Fitting a minibinder to a cyanobacterial DUF6883 protein

How can a small helical protein cover a surface where aromatic and aliphatic side chains lie among charges of both signs? It must bury the greasy groups without stranding the charged ones away from water. The target posing this problem is a DUF6883 domain-containing protein from unclassified Cyanobacteriota.

Target sequence: MRIPVGADIPQEKLTHYLLLPKARNDKSKFLAQAGFTQEHPDALRLAIVSLTQSTETVEDGNNEYGVFYRIEGTLQGINGRNLAVIIIWIRWDVDNSFHFVTLKPQREPRT

Starting binder, 71 residues: MIKLSREQIERYLEEDPSKLIAAFAFELYKANGGKEGPKPHYLFEGMLDEYAGASIETIVEALMEFLKELQ

This is the structural model for those sequences.
Amino acid sequence: MRIPVGADIPQEKLTHYLLLPKARNDKSKFLAQAGFTQEHPDALRLAIVSLTQSTETVEDGNNEYGVFYRIEGTLQGINGRNLAVIIIWIRWDVDNSFHFVTLKPQREPRT
Amino acid sequence: MIKLSREQIERYLEEDPSKLIAAFAFELYKANGGKEGPKPHYLFEGMLDEYAGASIETIVEALMEFLKELQ
Repeated sequence: MRIPVGADIPQEKLTHYLLLPKARNDKSKFLAQAGFTQEHPDALRLAIVSLTQSTETVEDGNNEYGVFYRIEGTLQGINGRNLAVIIIWIRWDVDNSFHFVTLKPQREPRT
Repeated sequence: MIKLSREQIERYLEEDPSKLIAAFAFELYKANGGKEGPKPHYLFEGMLDEYAGASIETIVEALMEFLKELQ
């Protein structure tokens, strides 16, 4: 199964979490290797959407809020570099809508 | 009001922190009347990163304090 077009990725998850420089567990430095910056969050949003639309999901359990879906794949950067990532989505039971949860690097990326 | 119990937080942290992130986002969305909430809900995920490596008890106490300040 694939996540449908129009699934929700809140802008603030991109600008205020993923692309925000932090002292610890700084995902923004990882994403910057592929050219993604806080000033242009739409590039990251489009890369997430593109990977999501091209990849079959793995159902990764559920809780009282909905069903989780995991995507393992390669996030295409804007500078010719690619990143090995895991993307987590949830389908809310209340209305069956899909929502972006988080993105994280795979532990041992290999080219 | 955000309805996340200490027991839910402990359970999700042991299972998969991504599930806790999703739970908080949904409860905040509900508390805002089914609308996108204020910016502070995204700081929750950042707090989990700052406490990476801390004990479950320490993380739970920090998150419970954050939830009190939101409400």

Every structure and binding outcome here is a computer prediction, and none has been measured. Each mutant is made from, and compared with, the baseline, meaning the best design so far. Target residues are labelled as such; all others belong to the binder.

L4 grazes target Y65, E50 grazes target K22, A23 and R24, and A52 grazes target N25. Which direction does predicted binding move with L4->N/E50->L/A52->I?

Result: Sharply downward, and the mutant cannot be placed reliably on the target. Losing an acid beside two basic residues may hurt, but such light contacts do little to explain the drop.

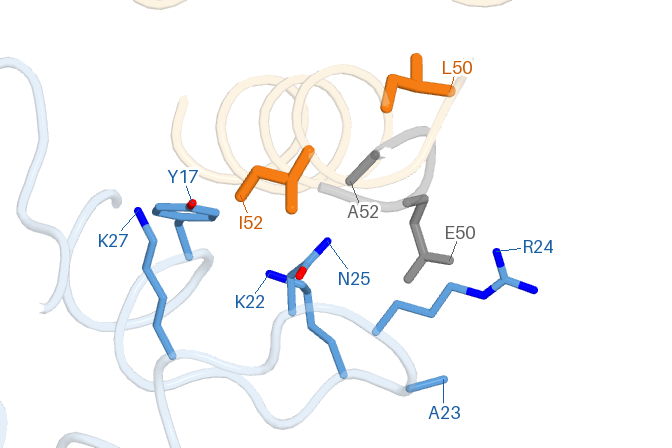
A52->I and E50->L laid onto the baseline's pose near target K22, R24 and N25, with old side chains gray, new ones orange and target residues blue. Dashes in these pictures mark polar contacts in a single prediction; the text goes by what most predictions agree on, which may be fewer bonds.

K19, in helix 2, rests against target F68. E45, in helix 3, forms a salt bridge with target K13, lies against target Y17 and hydrogen-bonds to target T102. What is the effect of K19->L/E45->Q on predicted binding?

Result: Strongly negative, with no dependable bound structure. Each mutation removes a charge from the interface, and either could be responsible.

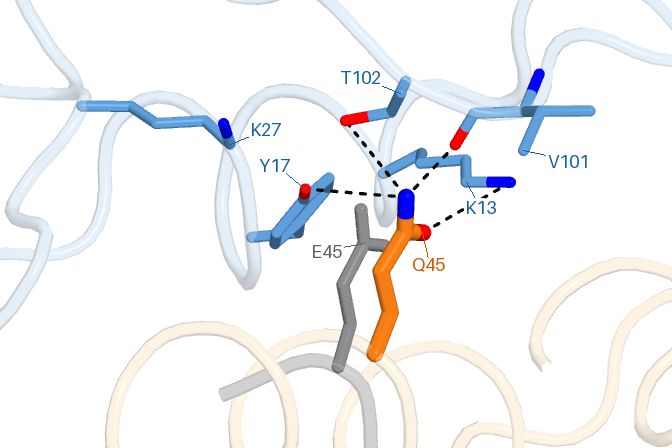
E45->Q among target K13, Y17 and T102.

Y12, in helix 1, touches target N63 and Y65 and hydrogen-bonds to target E64, while I21, in helix 2, meets target V101. Is binding impaired by Y12->W/I21->M?

Result: No, it is predicted to be preserved. W12 keeps only target Y65, and M21 reaches target Y17 and T102. Q8 loses its hydrogen bonds while D49 gains a salt bridge to target K27, so gains and losses may cancel. Neither mutation is kept.

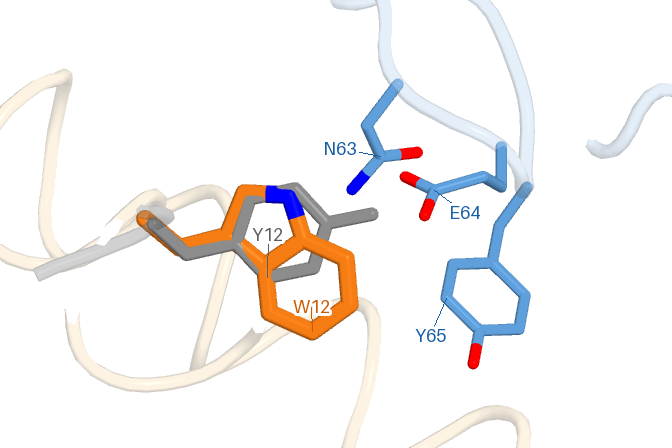
Y12->W beside target N63, E64 and Y65.

Loop residue A52 only brushes target N25. Is the binder with A52->E predicted to be weaker or stronger?

Result: Neither. E52 lies against target N25 and hydrogen-bonds to it, but a bond at the rim probably just replaces one with water. The starting design remains the baseline.

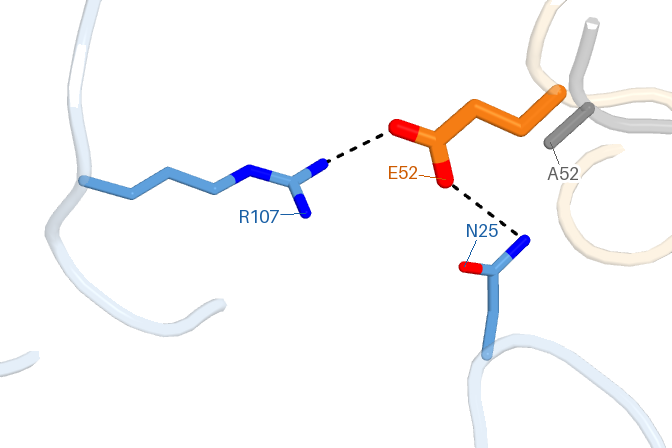
A52->E with target N25 and R107.

Q8, in helix 1, hydrogen-bonds to target E64 and Y65, and E50, in helix 3, skims target K22, A23 and R24. Does Q8->F/E50->D improve or worsen predicted binding?

Result: It worsens it greatly, leaving no trustworthy complex. Phenylalanine cannot make glutamine's hydrogen bonds and aspartate has less reach than glutamate, but the two effects cannot be separated.

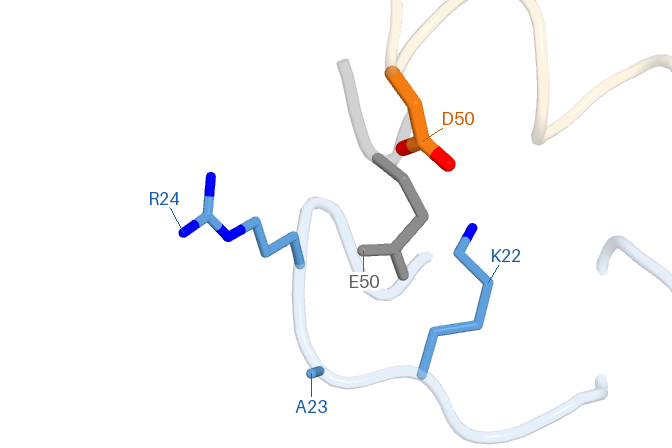
E50->D laid onto the baseline's pose beside target K22, A23 and R24.

S18, in helix 2, sits against target I88, and Q8 still bonds to target E64 and Y65. Which way does modelled binding move with Q8->N/S18->D?

Result: Far downward, and the binder's position becomes uncertain. A carboxylate pressed against isoleucine would be costly to strip of water, though the shorter amide at position 8 may also contribute.

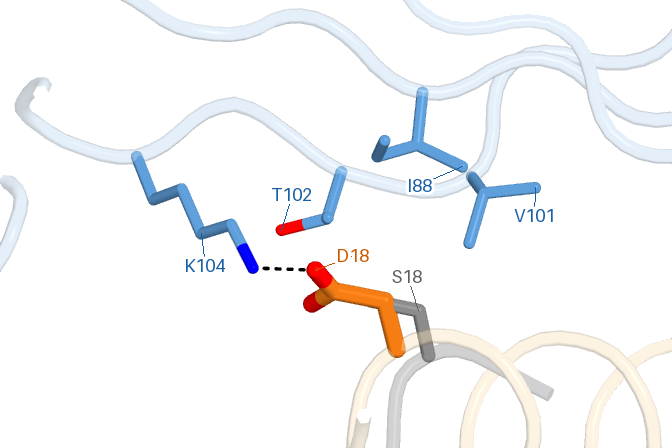
S18->D near target I88, V101, T102 and K104.

K19 leans on target F68, E45 engages target K13, Y17 and T102, and its neighbour G46 hardly reaches target Y17. What is the predicted effect of K19->R/E45->N/G46->N on binding?

Result: Positive, and all three mutations enter the baseline. R19 keeps target F68 and adds a hydrogen bond to the backbone of target D60. N45 retains only target Y17, while N46 touches that ring and hydrogen-bonds to target K22 and the backbone of target H16. The new bonds plausibly outweigh contacts lost at position 45 and at D49, though no single mutation can take the credit.

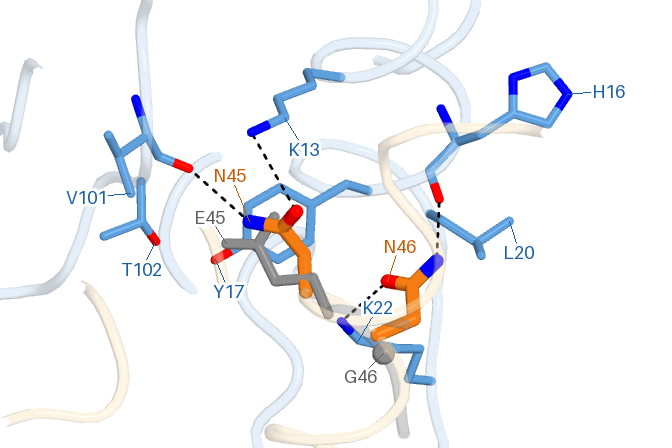
E45->N and G46->N with target K13, H16, Y17 and K22.

Q8 bonds to target E64 and Y65; A22, in helix 2, nestles among target F68, I90 and V101; and H41, in helix 3, touches target P10, E12 and K13. Is binding impaired by Q8->L/A22->S/H41->A?

Result: No, computed binding holds steady, and the baseline stands. S22 fits where alanine did, L8 makes only glancing contact, and A41 has no lasting partner. The hydrogen bonds of Q8 therefore seem dispensable, although new contacts from P38 and E50 may compensate.

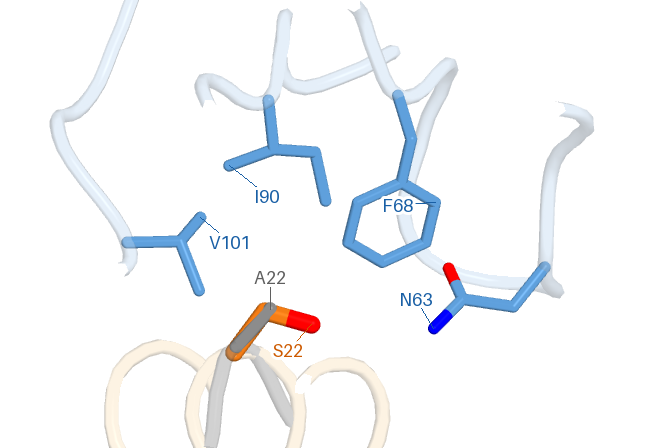
A22->S among target F68, I90 and V101.

E27, in helix 2, lies against target Y65 and hydrogen-bonds to it, while A52 skims target R24 and N25. Weaker or stronger: the binder with E27->I/A52->S?

Result: Much weaker in the prediction, with no settled binding mode. Position 52 has already tolerated glutamate, so suspicion falls on E27->I, which removes a hydrogen-bond partner for the target's tyrosine.

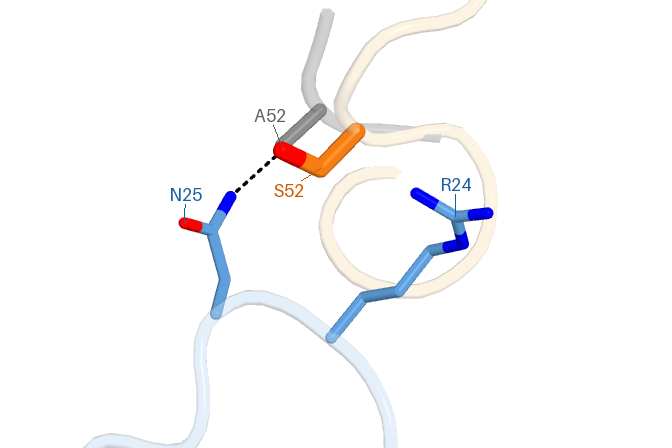
A52->S beside target R24 and N25.

R19 holds target F68 and the backbone of target D60. D49, in helix 3, forms a salt bridge with target K22 and a hydrogen bond with target N25. Does R19->L/D49->Y improve or worsen predicted binding?

Result: It worsens it severely, and no reliable complex emerges. Leucine cannot make arginine's hydrogen bond, nor tyrosine aspartate's salt bridge, so both may cost something.

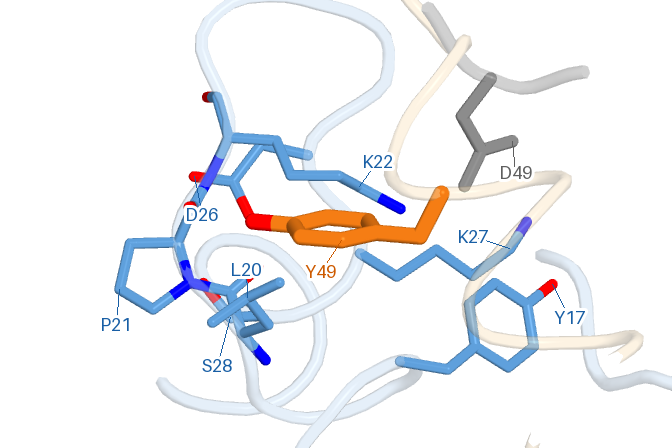
D49->Y laid onto the baseline's pose near target Y17, K22 and K27.

S18 now lightly touches target F68, I88, V101 and T102, next to where R19 meets target D60 and F68. Which direction does predicted binding move with S18->F/R19->F?

Result: Steeply downward, with no convincing placement. Although the patch is largely hydrophobic, two rings may overcrowd it, and the arginine's polar contact is forfeited too.

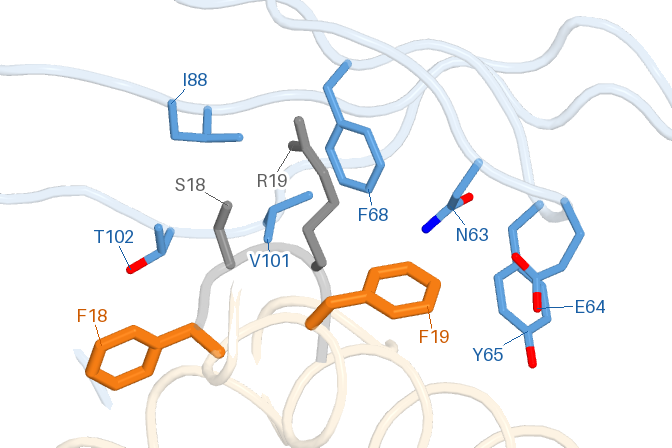
S18->F and R19->F laid onto the baseline's pose near target Y65, F68, I88 and V101.

A23, in helix 2, sets its methyl group against target Y65. What is the effect of A23->W on modelled binding?

Result: Negative. W23 still meets target Y65 but finds no new partner, which suggests that a small side chain lets the helix sit more comfortably against that ring. Alanine stays.

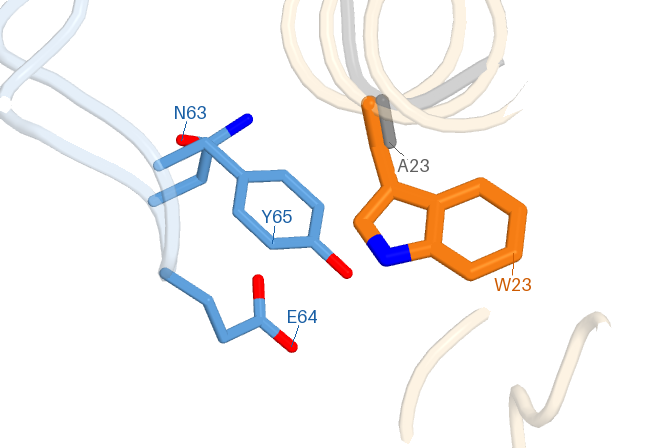
A23->W beside target N63, E64 and Y65.

Further along helix 2, A25 has no consistent partner and F26 contacts target Y65, W92 and V94. Is binding impaired by A25->Q/F26->V?

Result: Not at all; it is predicted to be enhanced, and both mutations are kept. Q25 lies against target W92 and hydrogen-bonds to target K13. V26 gives up target V94 but retains both aromatic partners, and R19 gains a salt bridge to target D60. The pair may distribute bulk better around the target's tryptophan.

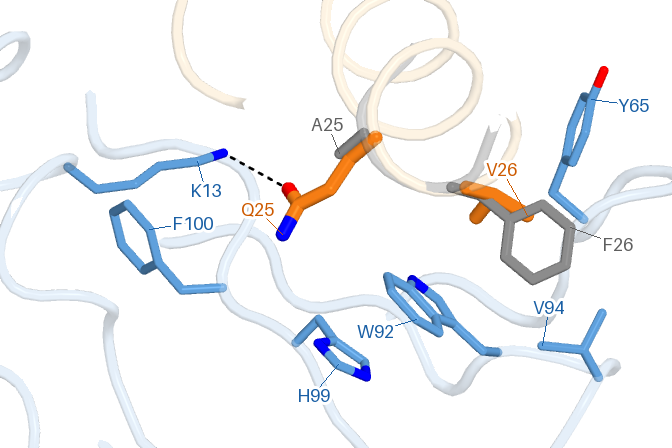
A25->Q and F26->V with target K13, Y65, W92 and V94.

Y12 rests on target N63 and Y65 and hydrogen-bonds to target E64, whereas loop residue G37 makes no persistent contact. Is the binder with Y12->F/G37->D predicted to be weaker or stronger?

Result: Stronger, and it becomes the baseline. F12 touches all three target residues without a hydroxyl, and D37 remains unpartnered. Elsewhere, D16 trades an unfavourable approach to target D60 for a salt bridge with target K104, and H41 replaces Q25 in bonding to target K13. A small resettling of the binder may explain the gain, but which mutation drives it is unclear.

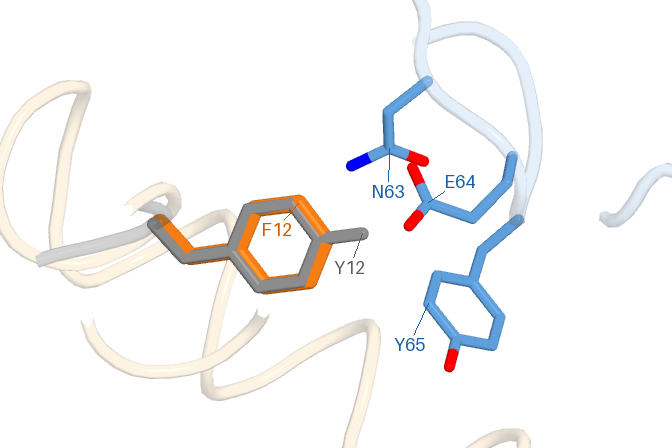
Y12->F with target N63, E64 and Y65.

H41 touches target K13 and hydrogen-bonds to it. Does H41->D improve or worsen predicted binding?

Result: It improves it, and D41 joins the baseline. The aspartate forms a salt bridge with target K13, and Q25 gains a hydrogen bond to the backbone of target F100. This lone mutation earns the credit, probably because a full negative charge suits lysine better than a mostly neutral imidazole does.

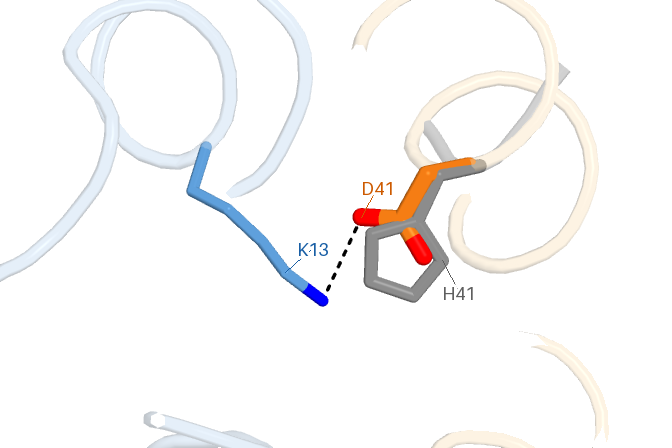
H41->D beside target K13.

Y29, in helix 2, lies against target W92. Which way does computed binding move with Y29->F?

Result: Nowhere; it stays flat. F29 makes the same contact, so the hydroxyl appears to add little. The baseline keeps tyrosine.

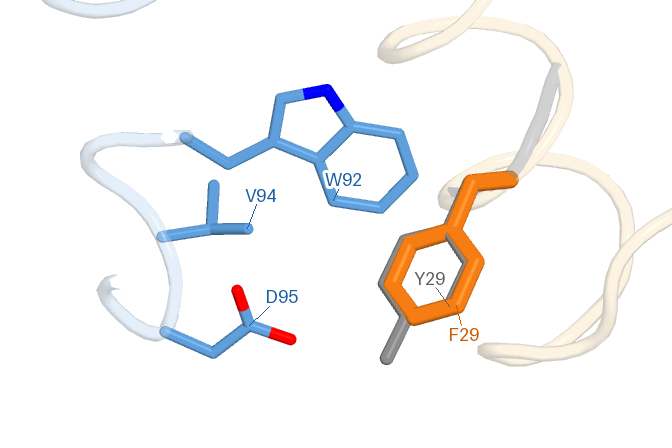
Y29->F near target W92, V94 and D95.

Loop residue G53 has no regular contact with the target, and Y29 rests on target W92. What is the predicted effect of Y29->F/G53->D on binding?

Result: Neutral, and neither mutation is adopted. F29 stays on target W92 and D53 forms a salt bridge with target R24, perhaps too exposed and mobile to count for much.

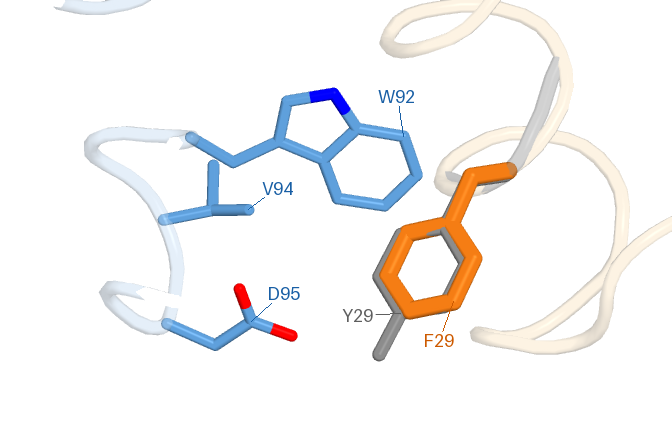
Y29->F with target W92, V94 and D95.

Y42, in helix 3, lies across target E12 and H16, while Y29 meets target W92 and G53 is unpartnered. Is binding impaired by Y29->F/Y42->A/G53->D?

Result: Yes, predicted binding is impaired. A42 keeps target H16 but loses target E12, F29 holds its contact, and D53 only brushes target R24. Since the other two mutations are neutral together, the loss points to Y42->A, presumably because a methyl group covers much less surface than a ring.

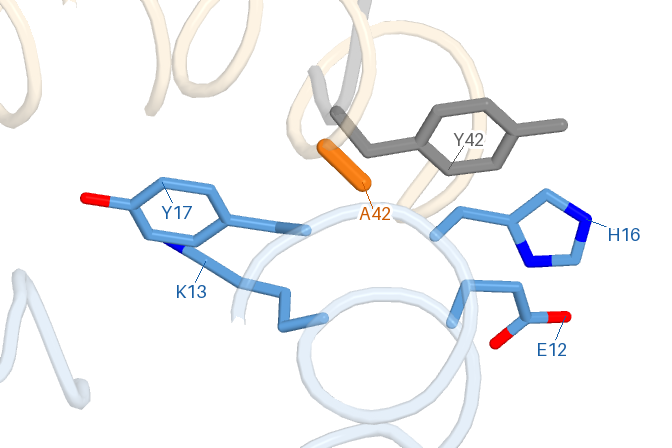
Y42->A near target E12, K13, H16 and Y17.

The best design overall carries Y12->F/K19->R/A25->Q/F26->V/G37->D/H41->D/E45->N/G46->N. It is predicted to bind far better than the starting design, through a confidently modelled interface.

Final sequence: MIKLSREQIERFLEEDPSRLIAAFQVELYKANGGKEDPKPDYLFNNMLDEYAGASIETIVEALMEFLKELQ

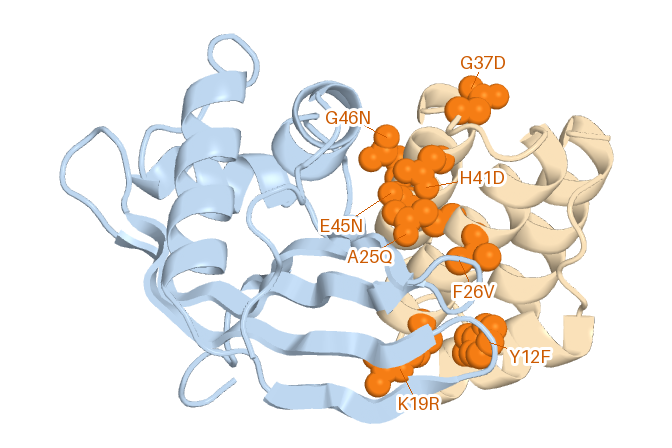
The whole final complex, with the target pale blue, the binder pale orange and side chains that differ from the start as orange spheres.

What does this target want from a binder? The predictions favor a helix laid along target Y65, F68, I88, I90, W92 and V101, with small side chains at binder positions 18, 22 and 23 and with Q25 paired with V26. Aromatic rings at positions 12 and 29 flank this core, and neither seems to need a hydroxyl. Around it, they favor matched polar partners: R19 for target D60, D16 for target K104, E27 for target Y65, D41 for target K13, and N46 and D49 for target K22, with the ring of Y42 covering target E12 and H16.

The predictions most clearly disfavor tryptophan at position 23 and alanine at position 42. Less certainly, because those mutations come in pairs, they disfavor a charged or bulky residue at position 18 and hydrophobic replacements for R19, E27 or D49. Extra polar contacts from loop positions 52 and 53 bring no predicted gain.